The target is the bacterial copper homeostasis protein cutC homolog.

Target sequence: MTITIREAAVDSVEAAKQARRKGANRIELSSHLELGGLTPDTRTIIDTLMAVEDVPVVIMVRPRGGDFAYDDAELQQMQDSLQQIADLGGQYVTFGVVRNHQLDFDAMMLLINHAHELHLEVIMHMAFDHIAQESQQNVMQWLSDHHVKRILTHGGMLETPITDLLSELQTLVNTSPPDLTILPGGGVTVANAQRIANTLGVTEVHGSKIV

Starting nanobody, numbered sequentially along the chain: QVQLQESGGGLVQAGGSLRLSCAASERDPGTIWTGWFRQGPGKEREFAAAIASRGGRTYYADSVKGRFTISRDNDKNTVYLQMNSLKPDDTAVYYCAAKVRRPAGGGLLSRIDFYWGQGTQVTVSS

Predicted structure:
Amino acid sequence: MTITIREAAVDSVEAAKQARRKGANRIELSSHLELGGLTPDTRTIIDTLMAVEDVPVVIMVRPRGGDFAYDDAELQQMQDSLQQIADLGGQYVTFGVVRNHQLDFDAMMLLINHAHELHLEVIMHMAFDHIAQESQQNVMQWLSDHHVKRILTHGGMLETPITDLLSELQTLVNTSPPDLTILPGGGVTVANAQRIANTLGVTEVHGSKIV
Amino acid sequence: QVQLQESGGGLVQAGGSLRLSCAASERDPGTIWTGWFRQGPGKEREFAAAIASRGGRTYYADSVKGRFTISRDNDKNTVYLQMNSLKPDDTAVYYCAAKVRRPAGGGLLSRIDFYWGQGTQVTVSS
């Protein structure tokens, strides 16, 4: 499999510029990668969109670390972030709301509808891996039906190496709806990306050390 | 193509105020936002403030929030930066900037262009 997209996870303007120079085909922009990535501040968003004009920049919408079960005030913060990203010229966002090992369908519908009104494309991130395995197929179909483009997934919990989760990832790839891309991440690096892509039959990969 | 012209810079004492103006040569319907960047001595150019074309929402860098106010007069195609409670650290060349969405052509995604003014010097004395 030829890798066509190397998505670099970065949490600064300088890291975004460096990842692009090293050959990243897409940027995922956050703050605080040590917490798994949070919404970047206004300055970081606008400076990155100015500095990296020739590849997509996917912007994290995540108001805090910890779980993905957001209350009404946190959901409002996420909606304010969507508006800000659109106002500053962003085109791609990533978010996920998961409660008690299930997708929060009401919260996801609210955020997806708002993003689409703003002409933003939506990606689901590794919050997906916190959904009960027996529900994941139904959730993939639901996300596809609501025009989410991609799911970033490790195939399980991050403490398990991705090389031990290839059969789980293969199942997701083989059973995903045709318009939904499964994007492997978490421990995918320059050194192992081609092997993982060949094993899974995918052309897109994600990592903080992917370039 | 849009041309941006700044005015209103000058010398002011700390604690003072200035208002910068950015006049656009024409209204461009593809404009996403208009705003201000600044470059202090020995520093890189940094974002200060922006106003969205749709809805007029405003965004500020933390370093100026509460002291600077960006506004727009659509009849004059002019964006203003009101700078209050100025500090010596606010000394910089202030650049007007606009981000504009263009059709890419040939079925490609939209192209985003970025336009700069020539800059106006603001000097804040202690």

All structures and binding effects described here are computed predictions, not laboratory measurements.

## Trial 1

Problem: The binder receives R57→K in CDR2 and F114→L in CDR3. How does predicted binding respond?

Solution: It is much weaker, so the starting sequence remains the working design. Binder R57 lies against target Q83 and forms a salt bridge with target D87, whereas K57 hardly reaches D87. Lysine keeps the charge but may lack the reach and hydrogen-bonding geometry of arginine. L114 still contacts target M50, as F114 does, though the smaller side chain could share the blame.

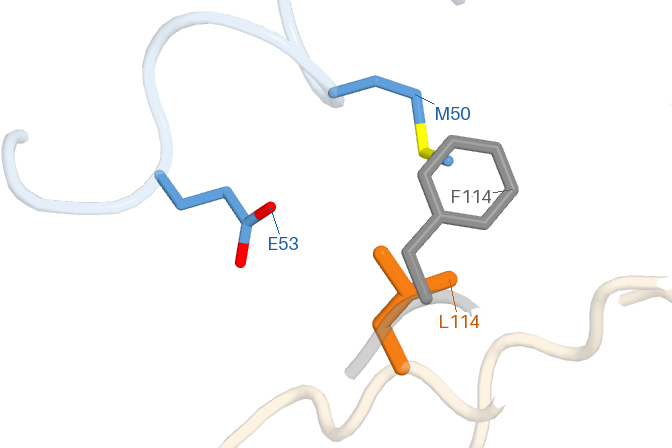
F114→L beside target M50 and E53, with the old side chain gray, the new one orange and target residues blue. Only one of the repeated predictions is pictured each time, with dashes for its possible hydrogen bonds; some don't hold up in repeat predictions, and the text doesn't count them.

## Trial 2

Problem: What follows from R54→Y and R57→N, both in the binder's CDR2?

Solution: The modelled interface deteriorates, and the pair is dropped. Binder position 54 only grazes target D87 with either side chain. N57 hydrogen-bonds to D87 but gives up arginine's salt bridge and its packing against target Q83. Removing positive charge near this aspartate is a plausible cost.

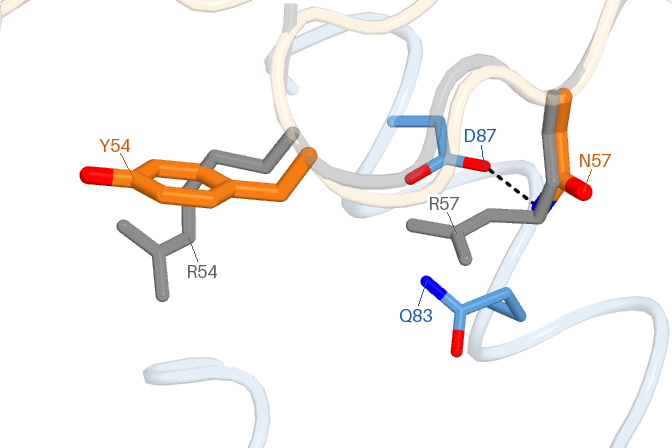
R57→N and R54→Y near target Q83 and D87.

## Trial 3

Problem: How does the binder fare with Y59→F in CDR2 plus K99→N, L109→M and F114→P in CDR3?

Solution: It is a far poorer predicted binder and is set aside. In the working design, Y59 rests against target T42, Q84, D87 and L88 and hydrogen-bonds to D87, while F114 covers target M50. Binder K99 and L109 make only marginal contact. The variant cannot be placed reliably, so its contacts are unknown. Losing the tyrosine hydroxyl or constraining the backbone with proline could each contribute.

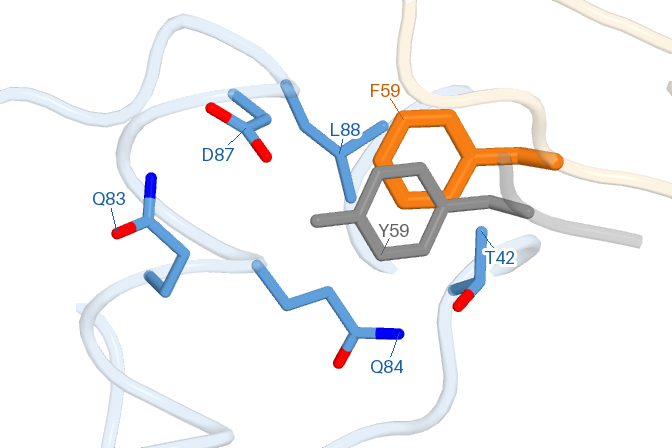
Y59→F among target T42, Q83, Q84, D87 and L88.

## Trial 4

Problem: Is W33→I in the binder's CDR1, together with F114→Y in CDR3, expected to help or hurt?

Solution: The pair is expected to hurt and is not kept. Binder W33 contacts target I46 and L88 and hydrogen-bonds to the L88 backbone. I33 has no side-chain donor and sits against target D87 instead, while Y114 only skims target M50 and E53. Binder I32 gains contact with D87, and S110 a backbone hydrogen bond to target Q91, but these apparently do not offset the lost hydrophobic packing.

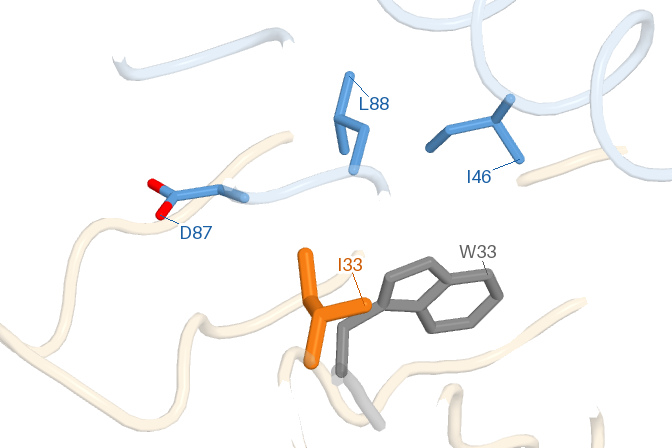
W33→I with target I46, D87 and L88.

## Trial 5

Problem: What happens when F114→Y is instead paired with G30→N in the binder's CDR1?

Solution: The modelled interface improves, and this becomes the working design. Y114 keeps the ring contact with target M50 and also meets target E53. Tyrosine may suit this spot because it offers a ring to the methionine and a polar tip near the glutamate. Binder position 30 has no lasting target contact before or after, but an effect on loop shape cannot be excluded. Elsewhere, binder W33 trades its contact with target I46 for one with M50.

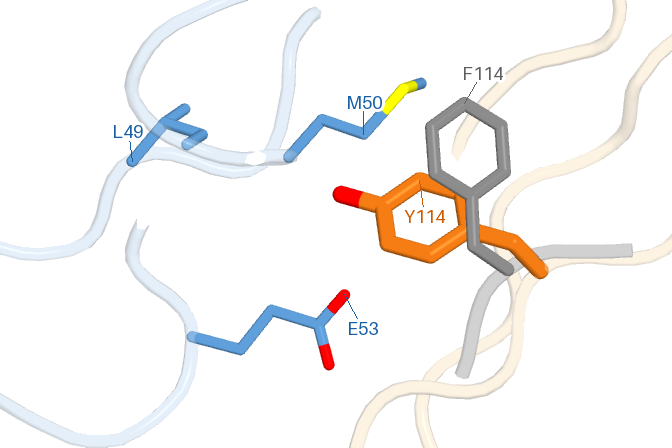
F114→Y next to target L49, M50 and E53.

## Trial 6

Problem: Neighboring binder leucines in CDR3 change through L108→F and L109→P. What is the effect?

Solution: Predicted binding is about the same, and the working design stands. Neither L108 nor F108 holds a steady target contact, and P109 loses only a faint touch on target Y92. This stretch seems to contribute little in the present pose. Binder Y114 also loses its packing against target E53, without evident cost.

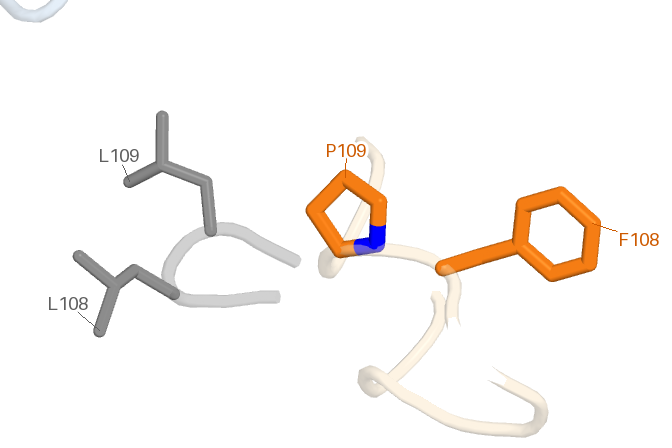
L109→P and L108→F, with the old binder laid onto the new pose and no target residue close enough to draw.

## Trial 7

Problem: How does the calculation judge the binder replacements W33→A in CDR1 and S110→F in CDR3?

Solution: It disfavors them, so neither is retained here. A33 merely brushes target D87, giving up tryptophan's packing against target M50 and L88 and its hydrogen bond to the L88 backbone. CDR3 engages more: F110 lies against target Q91, binder L109 and F110 make backbone hydrogen bonds to it, and L108 reaches target V55 and P56. However, binder I32, F47 and Y59 lose contact with target G89, R43 and T42, respectively. In this setting the losses seem to outweigh the gains.

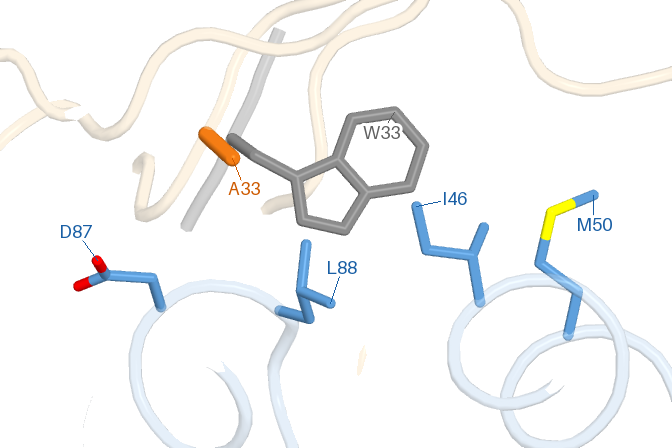
W33→A with target I46, M50, D87 and L88.

## Trial 8

Problem: The binder takes I32→R in CDR1, R57→Y and Y59→E in CDR2, and Y114→V in CDR3. What results?

Solution: The modelled interface deteriorates sharply, and the set is discarded. The replaced side chains serve target G89, the patch around D87, and M50 and E53. No dependable pose emerges to show what the new ones do. Removing the salt bridge while putting a glutamate near target D87 could turn attraction into repulsion.

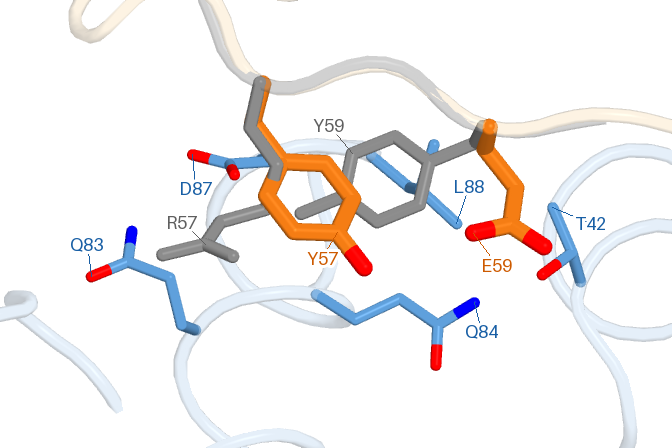
Y59→E and R57→Y, laid onto the earlier pose, near target T42, Q83, Q84, D87 and L88.

## Trial 9

Problem: What do A104→S and L109→P, both in the binder's CDR3, do to predicted binding?

Solution: They leave it essentially unchanged and are not adopted. Binder position 104 makes no stable target contact as alanine or serine. As in trial 6, P109 gives up a slight contact with target Y92, and binder Y114 no longer rests on target E53. Neither contact appears decisive in this design.

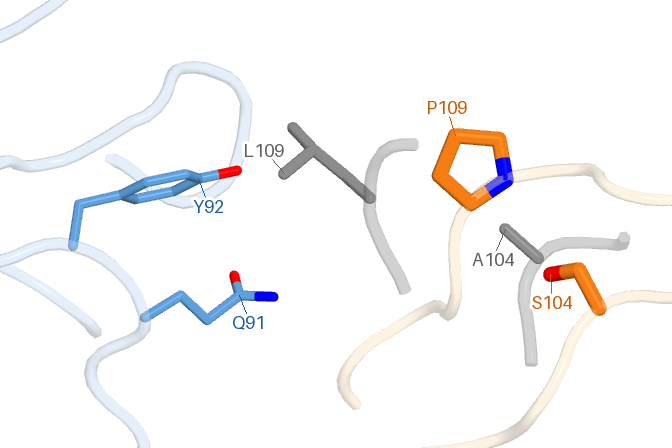
L109→P and A104→S with target Q91 and Y92.

## Trial 10

Problem: What is expected from R54→H and R57→Q in the binder's CDR2?

Solution: They are expected to hurt greatly, so the working design stays. Binder R54 only grazes target D87 and H119, whereas R57 supplies the salt bridge to D87. Neutral glutamine cannot reproduce that pairing, making it the likelier cause, but the variant's placement is too uncertain to confirm this.

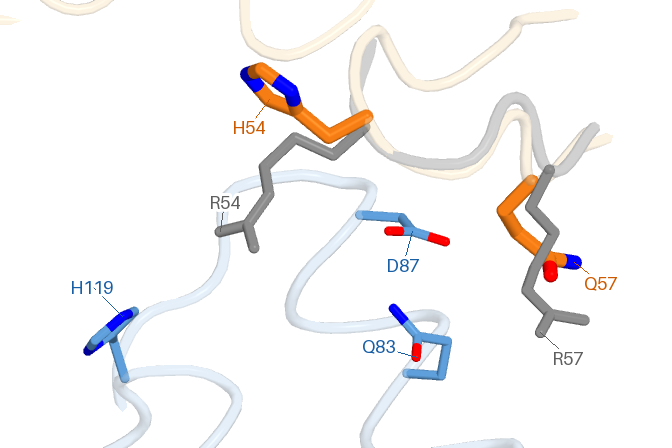
R57→Q and R54→H, laid onto the earlier pose, beside target Q83, D87 and H119.

## Trial 11

Problem: How does the binder respond to I32→M in CDR1 with R54→Y in CDR2?

Solution: Predicted binding is far weaker, and both replacements are rejected. Beforehand, binder I32 sits against target G89, and R54 lightly touches target D87 and H119. Afterward, no trustworthy pose is found. These modest contacts do not explain so large a decline.

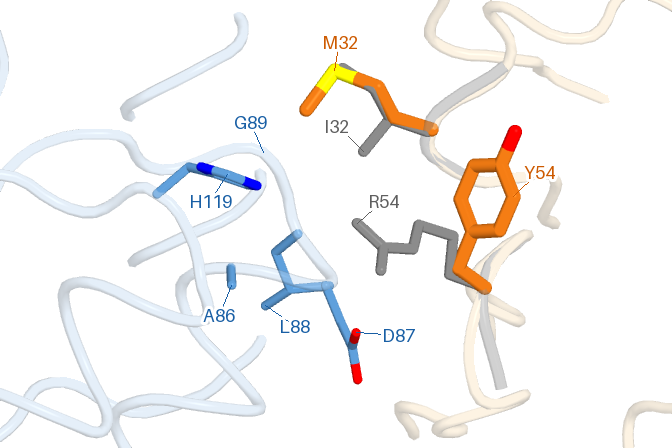
I32→M and R54→Y, laid onto the earlier pose, near target D87, G89 and H119.

## Trial 12

Problem: R57→H and Y59→F in the binder's CDR2 join L109→R and Y114→I in CDR3. How does this variant compare?

Solution: It is strongly disfavored by the calculation and goes no further. It has no reliable pose, so only the old contacts offer clues. The CDR2 replacements remove both the arginine and the hydroxyl that engage target D87. Binder position 114 loses the ring that meets target M50 and E53, while L109 has just a glancing contact with target Y92 to lose. Their separate effects are unresolved.

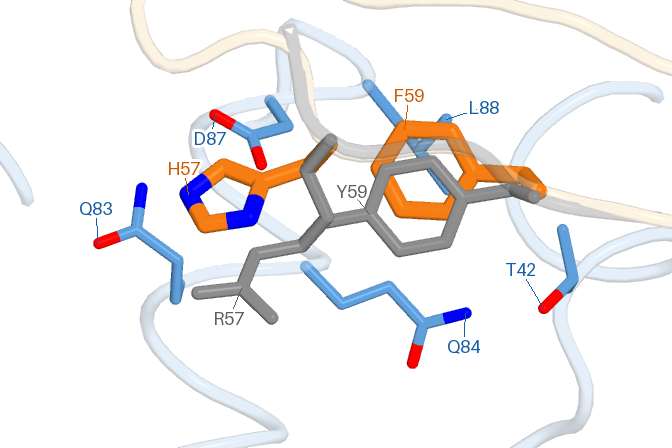
Y59→F and R57→H, laid onto the earlier pose, among target T42, Q83, Q84, D87 and L88.

## Trial 13

Problem: What comes of combining W33→I in the binder's CDR1 with R57→S in CDR2?

Solution: The result is a much poorer predicted binder, and it is not kept. Binder W33 engages target M50 and L88, and R57 engages target Q83 and D87. The smaller replacements probably cannot span the same gaps, although the variant cannot be positioned with enough certainty to tell.

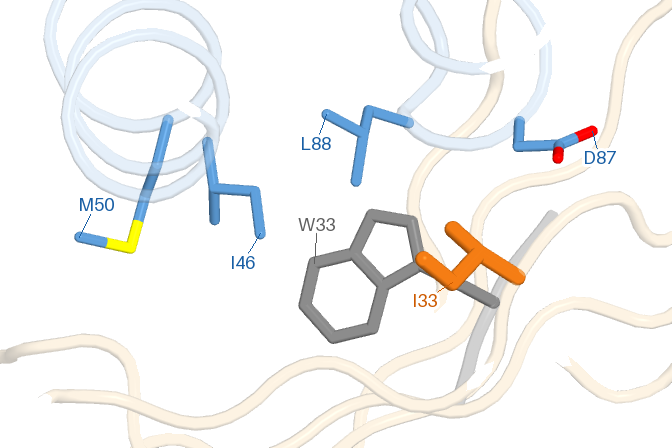
W33→I near target I46, M50, D87 and L88.

## Trial 14

Problem: The binder's CDR3 receives K99→I and S110→F. Which way does predicted binding move?

Solution: It grows stronger, and the variant becomes the working design. I99 loses lysine's hydrogen bond to the target L88 backbone and has no steady contact of its own. Unlike serine, F110 lies against target Q91 and makes a backbone hydrogen bond to it.

Nearby, binder G107 gains a backbone hydrogen bond to target Y92, L108 meets target P56, and L109 now engages target Q91, Y92 and E121. Binder W33 shifts from target M50 to I46, while F47 and Y59 lose target R43 and T42, respectively. The broader CDR3 contact plausibly explains the gain. A similar one appears with S110→F in trial 7, with the opposite outcome, so the accompanying replacement matters.

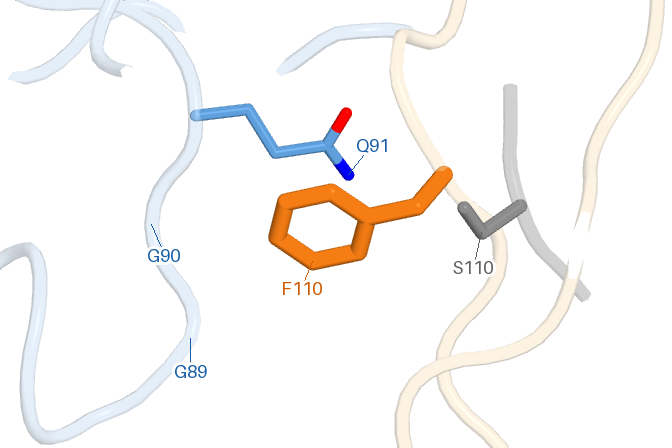
S110→F beside target G89, G90 and Q91.

## Trial 15

Problem: What is the effect of R57→Y in the binder's CDR2 with L109→M in CDR3?

Solution: The modelled interface deteriorates severely, and the working design is unchanged. Y57 rests on target T42, D87 and L88 but cannot form the salt bridge. M109 meets target V55, in place of leucine's packing against target Q91, Y92 and E121 and its backbone hydrogen bonds there. The whole pose shifts. Binder R54 and Y59 find new contacts, but framework F37 leaves target I46 and M50, and framework E46 loses its salt bridge to target R43. The new packing seems a poor substitute.

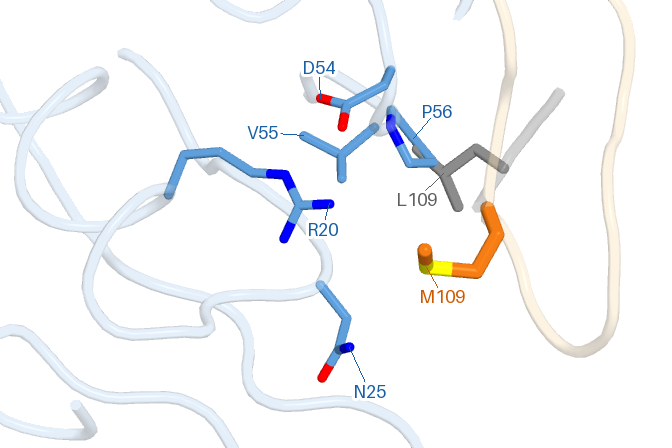
L109→M, with the old binder laid onto the new pose, near target D54, V55 and P56.

## Trial 16

Problem: How does the binder fare with W33→A in CDR1 plus R101→A, L108→F and L109→P in CDR3?

Solution: It is a better predicted binder, and all four replacements enter the working design. Where L108 touches target P56, F108 lies against target Q91, Y92 and E121, taking over the surface that binder L109 covered. P109 only skims that patch, A33 just brushes target D87, and binder position 101 has no steady contact either way.

Binder framework E44 gains a salt bridge to target K17, though near the like-charged target E14, and binder F47 regains target R43. Binder I32 loses target G89, G107 its bond to target Y92, and F110 its packing against target Q91. Binder I99 now covers target L88, which may make the tryptophan dispensable. W33→A and the F108/P109 pair bring no predicted benefit in trials 7 and 6, so context probably matters, and no single replacement can take the credit.

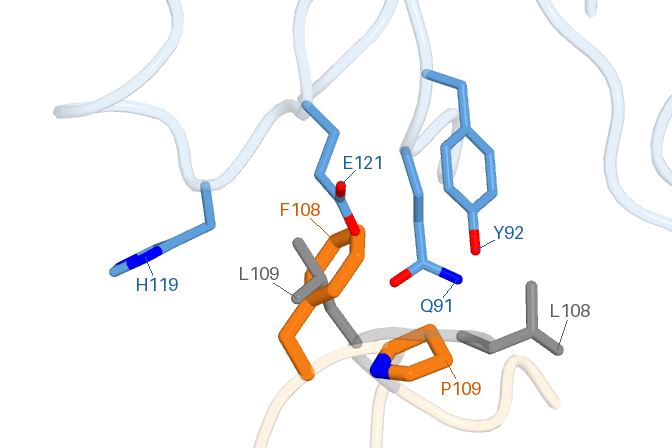
L108→F and L109→P, with the old binder laid onto the new pose, beside target Q91, Y92, H119 and E121.

## Trial 17

Problem: What does the calculation make of R57→Y in the binder's CDR2 and I99→Y in CDR3?

Solution: It heavily disfavors the pair, and the working design stands. Tyrosine at binder position 57 removes the charge that pairs with target D87, and at 99 it may be too bulky for isoleucine's place against target L88. Both ideas are tentative, since no credible pose is obtained.

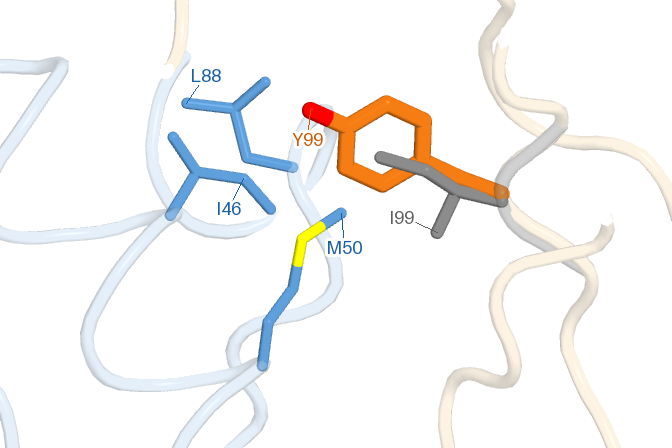
I99→Y, laid onto the earlier pose, near target I46, M50 and L88.

## What the target wants

The best design overall comes from trial 16 and is a far better predicted binder than the start. It carries G30→N, W33→A, K99→I, R101→A, L108→F, L109→P, S110→F and F114→Y.

Final sequence: QVQLQESGGGLVQAGGSLRLSCAASERDPNTIATGWFRQGPGKEREFAAAIASRGGRTYYADSVKGRFTISRDNDKNTVYLQMNSLKPDDTAVYYCAAIVARPAGGGFPFRIDYYWGQGTQVTVSS

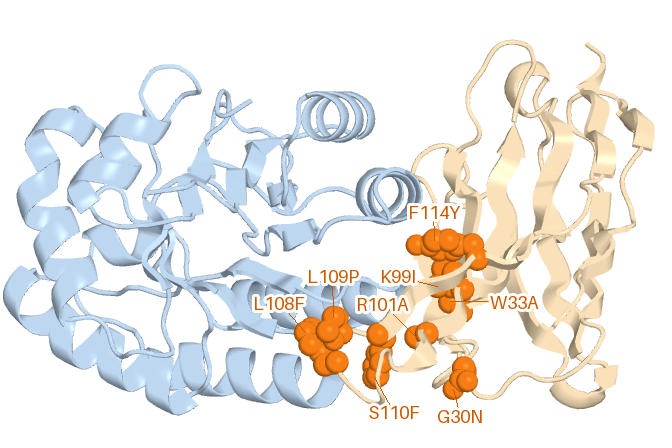
The whole final complex, with the target pale blue, the binder pale orange and side chains that differ from the start as orange spheres.

The predictions favor a binder that meets target D87 with an arginine at 57 for a salt bridge and a tyrosine at 59 for a hydrogen bond. They favor aromatic cover for the target helix bearing T42, R43, I46 and M50, supplied by binder F37, F47, Y114 and W116, with acidic binder E46 pairing with target R43. In CDR3 they favor a hydrophobic combination: I99 against target L88, F108 against target Q91, Y92 and E121, and F110 against target H119 with a backbone hydrogen bond to Q91.

The predictions argue against replacing binder R57, even with lysine, replacing Y59 or R54, or putting a nonaromatic residue at 114, although each of these is tested only alongside other replacements. Shrinking binder W33 is favored only together with the remodelled CDR3, which suggests keeping a large side chain there until other contacts can compensate.